Target, a thioredoxin from Prevotellaceae: MMNAKEINHKEFEKLVGAGSLKDFTFAGSKPAIVDFYAPWCSYCTALAPIFEELAGKYGQVADFYKADIEASPELESKFNIRTIPTLLFAQAGAEPVLMLGTMNRQQLEEKIKEIFKL

Starting binder, a 93-residue minibinder: NLSKGERERIEEIRRRYKRLVFKFGNELAVAVQNLASDEEIEELFKEYGKRLKEEGPITEREFENLMKDTRELLPDLKAYFKRERAEREEKNQ

Modelled complex:
């Protein structure tokens, strides 16, 4: 069973939200993390098992999504993504945060708890 | 009208180009994270600039804009990693 859900641009708007970073309308019922990746990216491949593990651990309090930016170039353009993996942290009542996804497990877990106040 | 083979070839070229653009951005981010010198950063611009100009399916103007936009990433990357280092040091206290 996959803990993180693969989404495209249409699903992103439905499940996470719409708009720019500075004018974002969050659509989720829980805080959301999106891993923007590409299949050929070695850093992305290294992050994937870490992201999946944390999705299992925190799935009850946050939604974990993955989006292939080659399959959904609208997301690359919308967030001006120039490095991958890139992580988007989104939640109600706060401006979304983009972070470089070149983190180890401990670093990512700490960011999840800090940003989502867990 | 393009044949299936020609469309596949064009798509492969575009995919290779996109990968090179992202590799450039990733290498720049790693260099800034590791406090690379201005000379080391300029070497990355030279290396990737040459490859992007030679391999890219883009106009000279598009290439110039890409290089300018990538250079404009530098201050944002520097600020990002400066903040990251400060946060890491605070947590290690």
């Amino acid at each position: 069973m996959m803990n993180a859900k693969e989404i495209n641009h249409k699903e992103f708007e439905k499940l996470v939200g719409a708009g720019s970073l500075k004018d974002f309308t969050f659509a989720g019922s829980k805080p959301a993390i999106v891993d923007f990746y590409a299949p050929w990216c070695s850093y992305c491949t290294a992050l994937a098992p870490i992201f999946e593990e944390l999705a299992g651990k925190y799935g009850q309090v946050a939604d974990f999504y993955k989006a292939d930016i080659e399959a959904s170039p609208e997301l690359e353009s919308k967030f001006n993504i120039r490095t991958i993996p890139t992580l988007l942290f989104a939640q109600a009542g706060a401006e979304p945060v983009l972070m470089l996804g070149t983190m180890n497990r401990q670093q990512l877990e700490e960011k999840i708890k800090e940003i989502f106040k867990l | 009208n393009l044949s299936k083979g020609e469309r596949e070839r064009i798509e492969e070229i575009r995919r290779r180009y996109k990968r090179l653009v992202f590799k450039f951005g990733n290498e720049l981010a790693v260099a800034v994270q590791n406090l690379a010198s201005d000379e080391e950063i300029e070497e990355l611009f030279k290396e990737y600039g040459k490859r992007l100009k030679e391999e890219g399916p883009i106009t000279e103007r598009e290439f110039e804009n890409l290089m300018k936009d990538t250079r404009e990433l530098l201050p944002d990357l520097k600020a990002y990693f400066k903040r990251e280092r400060a946060e890491r040091e605070e947590k290690n206290q």

The site combined target loops (W40, I69, E70, I81 to I84, T102), strand residues M99 and L100, and helical residues including Y43, E76, Q107, K111 and E114. The binder initially faced it with helix 1, carrying K18, R19, F22 and N26, and helix 3, carrying Y80, F81 and several charged side chains. All structures and binding effects described here were computed, and none was measured.

## Trial 1: positions 21, 25 and 66

V21Y + G25D + L66H ranked far lower than the starting sequence. All three original residues had only grazed the target's R82, with G25 also near T83. The variant had no reliable placement on the target. Larger side chains may have crowded that loop, but the sparse original contacts did not explain so large a loss.

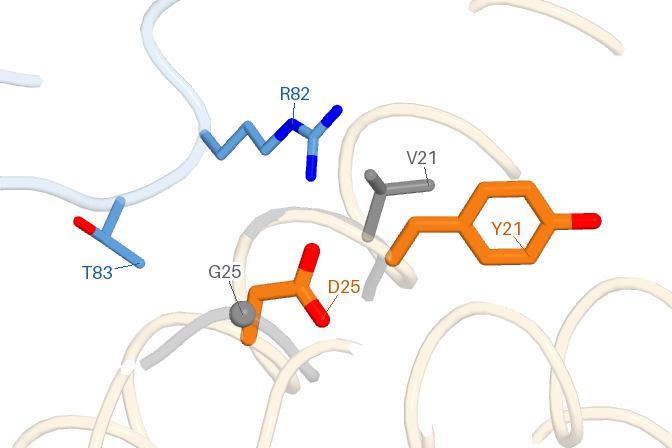
G25D and V21Y near target R82 and T83, with old side chains in gray, new ones in orange and target residues in blue. Dashes in these pictures mark polar contacts in a single prediction; the text follows the consensus of the predictions, so the two can differ.

## Trial 2: positions 21, 66 and 81

V21I + L66Q + F81M came out far behind in the prediction, with no dependable bound structure. V21 and L66 had been peripheral, whereas F81 had rested against target L100. Flexible methionine might cover that leucine less well than a flat ring, though the mutations were not tested separately.

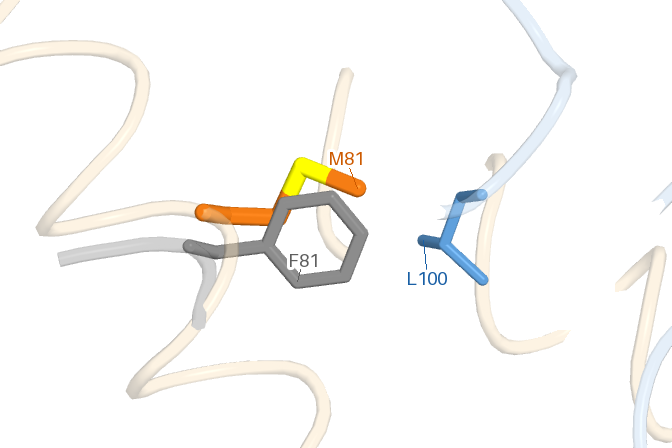
F81M beside target L100.

## Trial 3: positions 18, 26, 30 and 81

K18M + N26S + V30A + F81Y was far less likely to bind, by the model, and could not be placed with confidence. Methionine could not keep K18's salt bridge to target E76. The other mutations shortened two side chains near target Y43 and added a hydroxyl to the ring against L100. No single cause could be picked out.

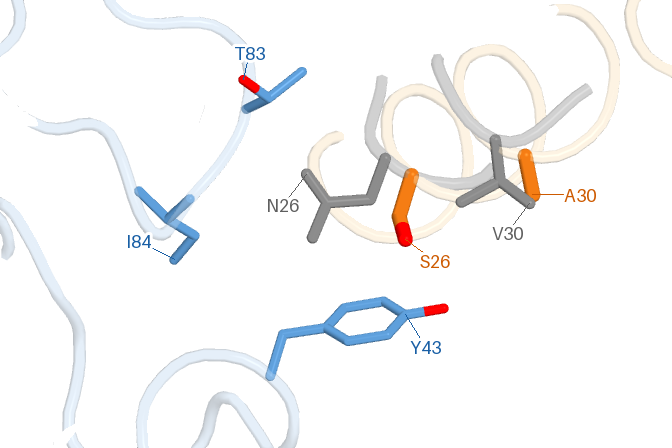
N26S and V30A, overlaid on the earlier design's pose, with target Y43, T83 and I84.

## Trial 4: positions 26, 27, 53 and 87

With N26S + E27D + K53R + E87A, the modelled interaction got stronger, and this became the parent sequence. S26 gave up asparagine's packing on target T83 but kept the Y43 contact and the hydrogen bond to the I84 backbone. D27 hydrogen-bonded to Y43, which E27 had not steadily touched. Position 53 stayed clear of the target, and A87 lost the salt bridge to K111.

Elsewhere, binder R19 gained contact with target E70, and Q33 formed hydrogen bonds with the side chain and backbone of T102. Shorter polar residues may have let helix 1 seat better. N26S had also been in trial 3, so its value could not be judged apart from its companions.

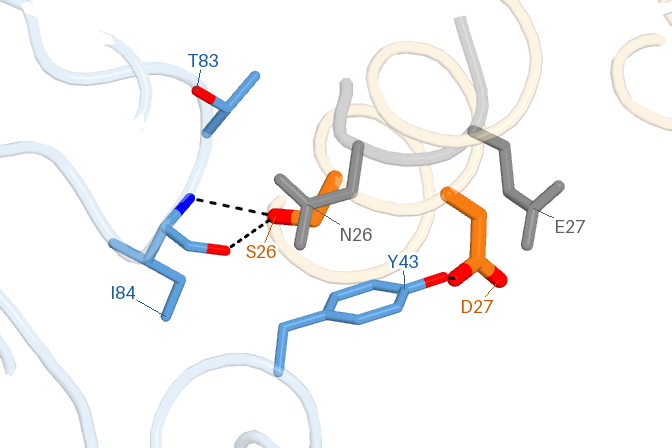
N26S and E27D with target Y43, T83 and I84.

## Trial 5: positions 18, 22 and 80

K18R + F22D + Y80W ranked far below the parent sequence and gave no credible complex. F22 had nestled among target W40, I69, E76, I81, R82 and I84. Aspartate in that largely hydrophobic pocket, near acidic E76, was the likeliest problem. However, the mutations also altered the partner of E76 at position 18 and removed the tyrosine lying on M99 and L100.

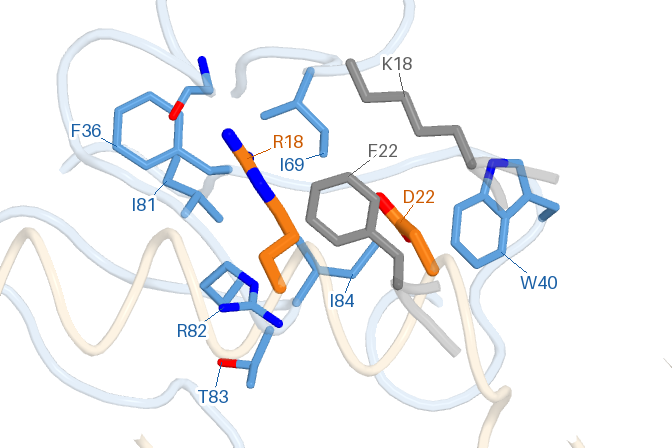
F22D and K18R, superimposed on the earlier design's pose, with target residues including W40, I69, E76 and I84.

## Trial 6: positions 73 and 84

L73M + E84W weakened the modelled interaction. M73 lay against target R82 as leucine had. W84 spread over M103, Q107 and K111, but forfeited glutamate's salt bridge to K111. On this polar patch, extra packing apparently did not make up for the charge pair, although L73M may have contributed.

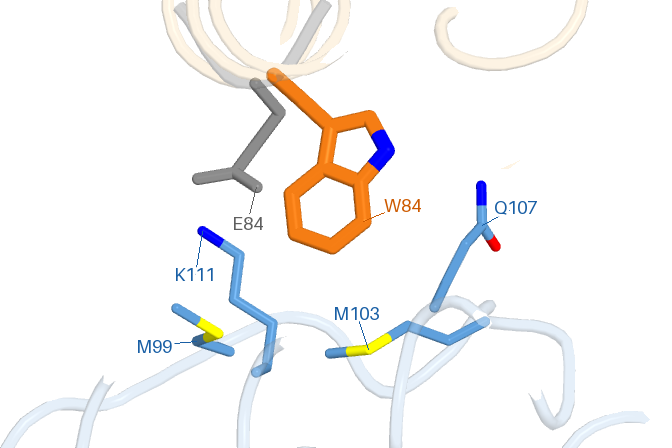
E84W with target M99, M103, Q107 and K111.

## Trial 7: positions 66 and 80

L66E + Y80F fell far behind in the prediction, leaving the binding mode uncertain. Y80 had packed on target M99 and L100 and hydrogen-bonded to the L100 backbone; phenylalanine kept the ring but lacked the hydroxyl. L66 had only brushed R82, yet all three variants replacing it fared badly, so it may have supported the binder's own fold.

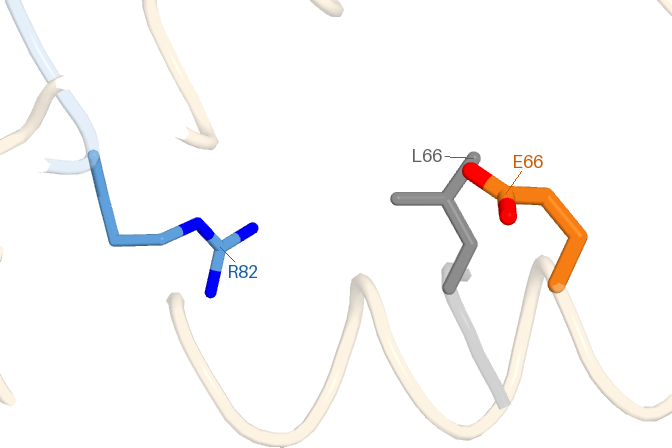
L66E near target R82, with the variant laid onto the earlier design's pose.

## Trial 8: positions 14, 25 and 69

R14E + G25R + D69E came out ahead in the prediction and was carried forward. Position 14 had no steady target contact before or after. R25, like glycine, only skimmed target R82 and T83, and E69 lost aspartate's marginal contact with R82. These contacts did not explain the gain. Replacing glycine may have steadied helix 1, though aspartate there had brought no evident benefit in trial 1.

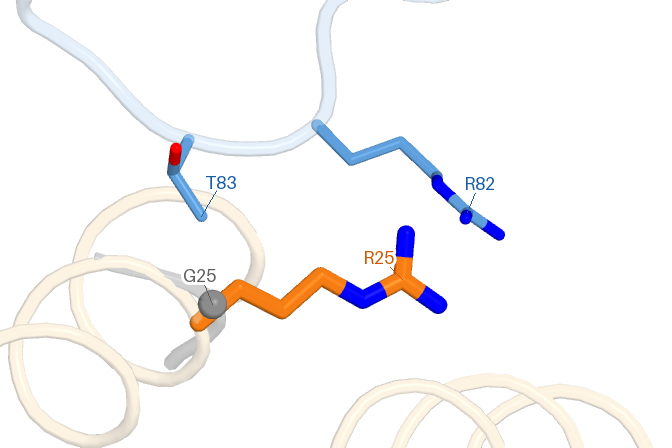
G25R next to target R82 and T83.

## Trial 9: positions 3, 55 and 63

S3G + E55N + F63L ranked about level with the parent sequence, which was retained. The positions lay in a loop, helix 2 and helix 3, respectively. None engaged the target with either side chain, consistent with the unchanged prediction.

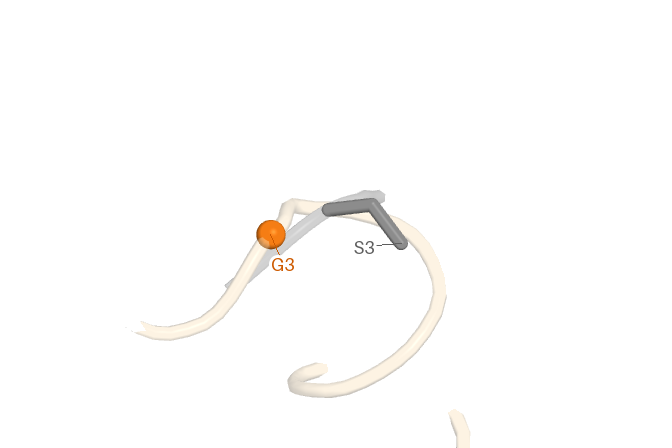
S3G, with no target residue close enough to be drawn.

## Trial 10: positions 22 and 76

F22K + D76W made the binder much less likely to bind, by the model. K22 still touched target W40 and I69 and formed salt bridges with E70 and E76, but lost phenylalanine's packing along I81 to I84. Binder K18 also lost its bridge to E76. W76 reached L100, where aspartate had made no steady contact, and A29 gained packing on T83. The new contacts seemingly could not replace an aromatic ring in the pocket.

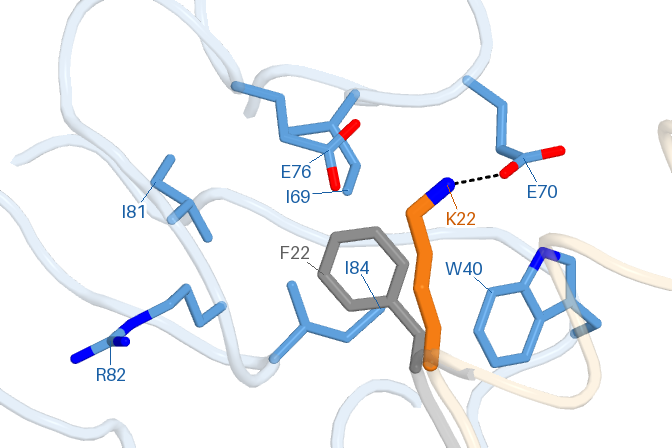
F22K among target W40, I69, E70, E76, I81, R82 and I84.

## Trial 11: positions 29 and 56

A29M + G56F ranked higher and became the new parent sequence. Alanine had scarcely reached target T83 and L100, whereas M29 packed against both and against T102. Binder D76 also gained a salt bridge to target R82. A long, flexible, nonpolar side chain plausibly filled spare room between the loop and strand. F56 sat in a loop without steady target contact, but an indirect contribution remained possible.

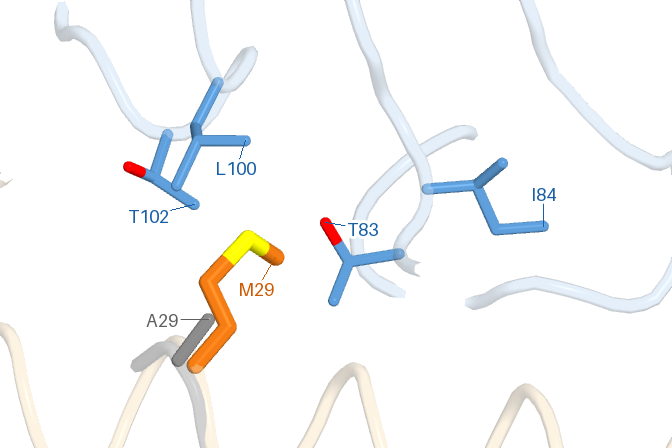
A29M with target T83, I84, L100 and T102.

## Trial 12: positions 15 and 81

The modelled interaction got weaker with R15E + F81V. Valine no longer reached target L100, on which F81 had packed. Position 15 stayed at the fringe of E70, but now carried the same charge as that glutamate. Lost hydrophobic cover and mild repulsion were both reasonable explanations.

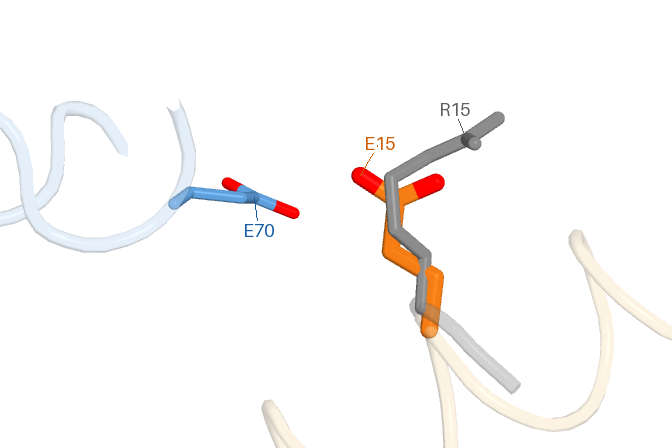
R15E near target E70.

## Trial 13: positions 30 and 81

V30T + F81W came out far behind the parent sequence in the prediction. T30 still packed on target Y43, and W81 on L100, but neighbouring contacts disappeared: binder R25 and D76 both let go of R82, and M29 left T102. The bulkier indole may have shifted the helices, or threonine, more polar than valine, may have suited the Y43 ring less well.

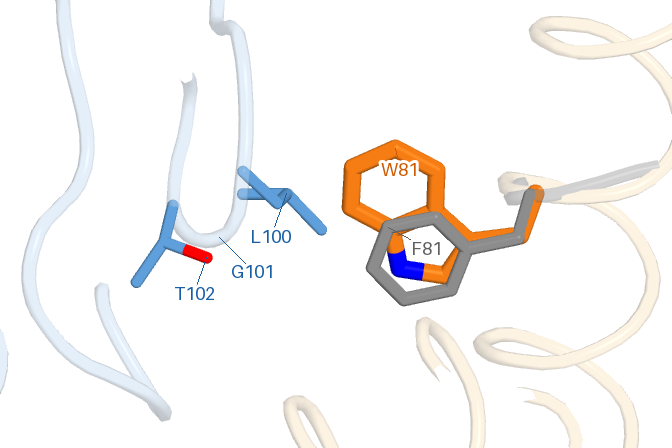
F81W with target L100, G101 and T102.

## Trial 14: positions 15, 22, 26 and 80

R15A + F22S + S26A + Y80V ranked far lower, with no trustworthy docked arrangement. The mutations removed the ring from the target's W40 pocket, the ring from M99 and L100, and the serine hydroxyl near I84, besides trimming peripheral R15. Losing both aromatic anchors probably mattered most.

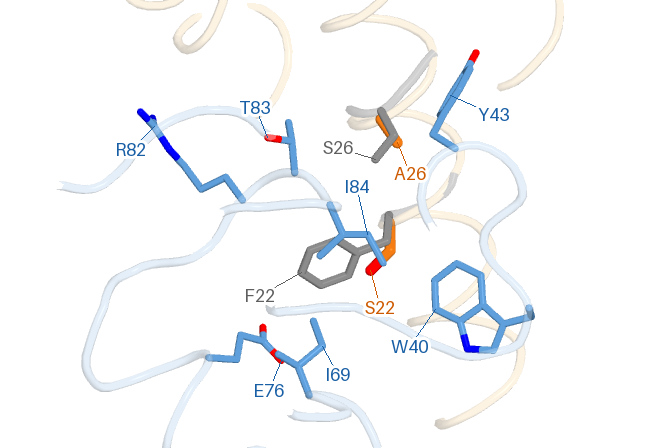
F22S and S26A, overlaid on the earlier design's pose, with target residues including W40, Y43, I69 and I84.

## Trial 15: positions 15 and 27

By the model, R15Q + D27N was far less likely to bind, and its position on the target was unresolved. D27 had both packed against and hydrogen-bonded to target Y43, and asparagine is a weaker acceptor for a tyrosine hydroxyl. Glutamine also removed a positive charge near E70. Both changes were chemically modest, and the contacts only partly accounted for the drop.

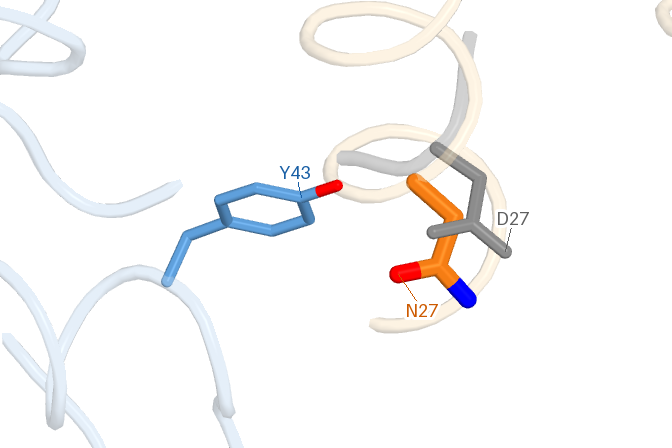
D27N beside target Y43.

## Trial 16: positions 25 and 76

R25M + D76L left the modelled interaction far weaker, without a convincing bound structure. In the parent sequence, binder R25 packed against target R82 while binder D76 formed a salt bridge with it. Two nonpolar replacements probably left that arginine poorly compensated, though their separate effects were unknown.

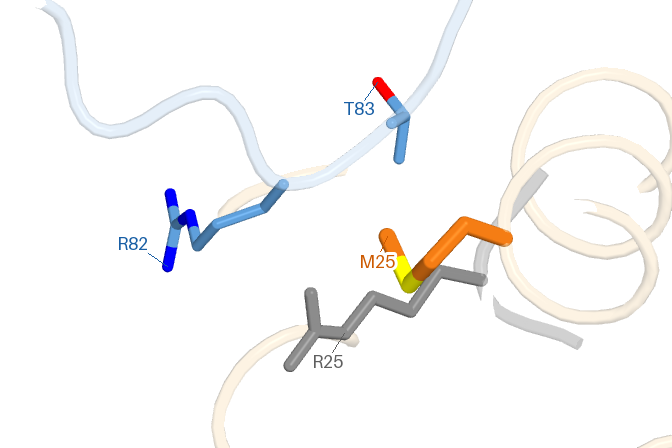
R25M with target R82 and T83, the variant superimposed on the earlier design's pose.

## Trial 17: positions 26, 77 and 81

S26A + L77M + F81I ranked far below the parent sequence. A26 kept the contact with target Y43 but lost the hydrogen bond to I84. Binder I81 no longer held target L100, and M77 only grazed it, as leucine had.

The backbones of A26 and F22 now hydrogen-bonded to T83, and K18 gained packing on E76. However, M29 lost T83 and T102, and R25 went from packing on R82 to merely sitting near its like charge. Together, these changes suggested that helix 1 had slipped into a poorer fit.

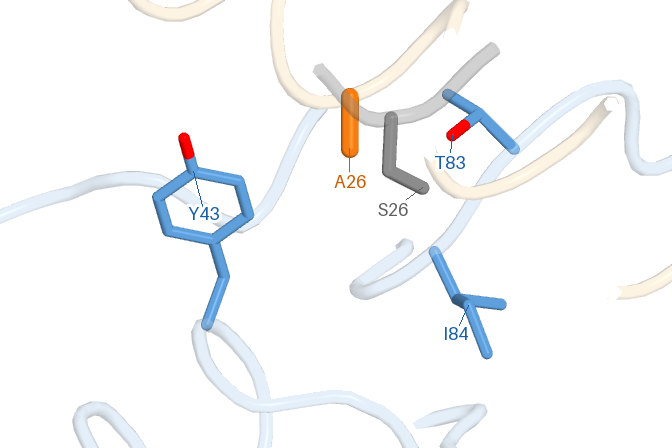
S26A with target Y43, T83 and I84.

## The resulting design

The best design was that of trial 11, which combined the mutations of trials 4, 8 and 11. It ranked far higher than the start, with a confidently predicted interface.

Final binder: NLSKGERERIEEIERRYKRLVFKFRSDLMVAVQNLASDEEIEELFKEYGKRLREEFPITEREFENLMKETRELLPDLKAYFKRERAAREEKNQ

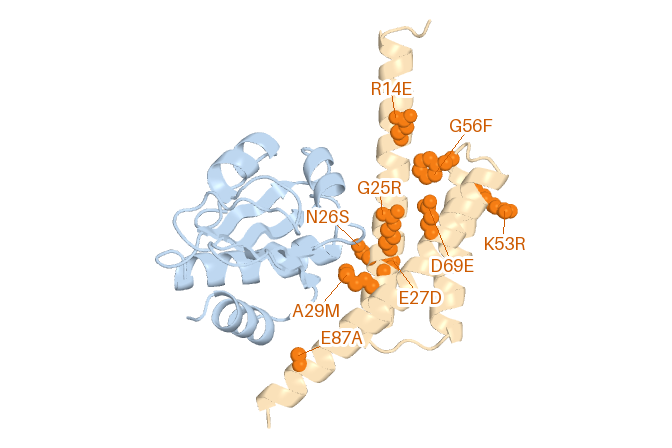
The whole final complex, with the target in pale blue, the binder in pale orange and side chains differing from the start as orange spheres.

## What the target wants

The predictions favored a binder with three aromatic anchors: F22 in the pocket around target W40, I69 and I84, Y80 packing on M99 and L100 and bonding to the L100 backbone, and F81 against L100. Between these patches, they favored a long nonpolar residue, M29, reaching T83, L100 and T102.

Around this core, the preferred chemistry was polar: S26 for the target's I84 backbone, D27 for Y43 (with V30 packing alongside), and Q33 for T102. Complementary charges lined the edges, pairing binder K18 with target E76, R19 with E70, D76 with R82, E84 with K111, and K91 with E114.

The model disfavored variants with charged or small residues at 22, any tested replacement at 66, 80 or 81, loss of the charge or hydroxyl at 15, 26 or 27, or hydrophobic residues in place of the acids at 76 and 84. Because every trial combined mutations, these preferences remained inferences about individual positions.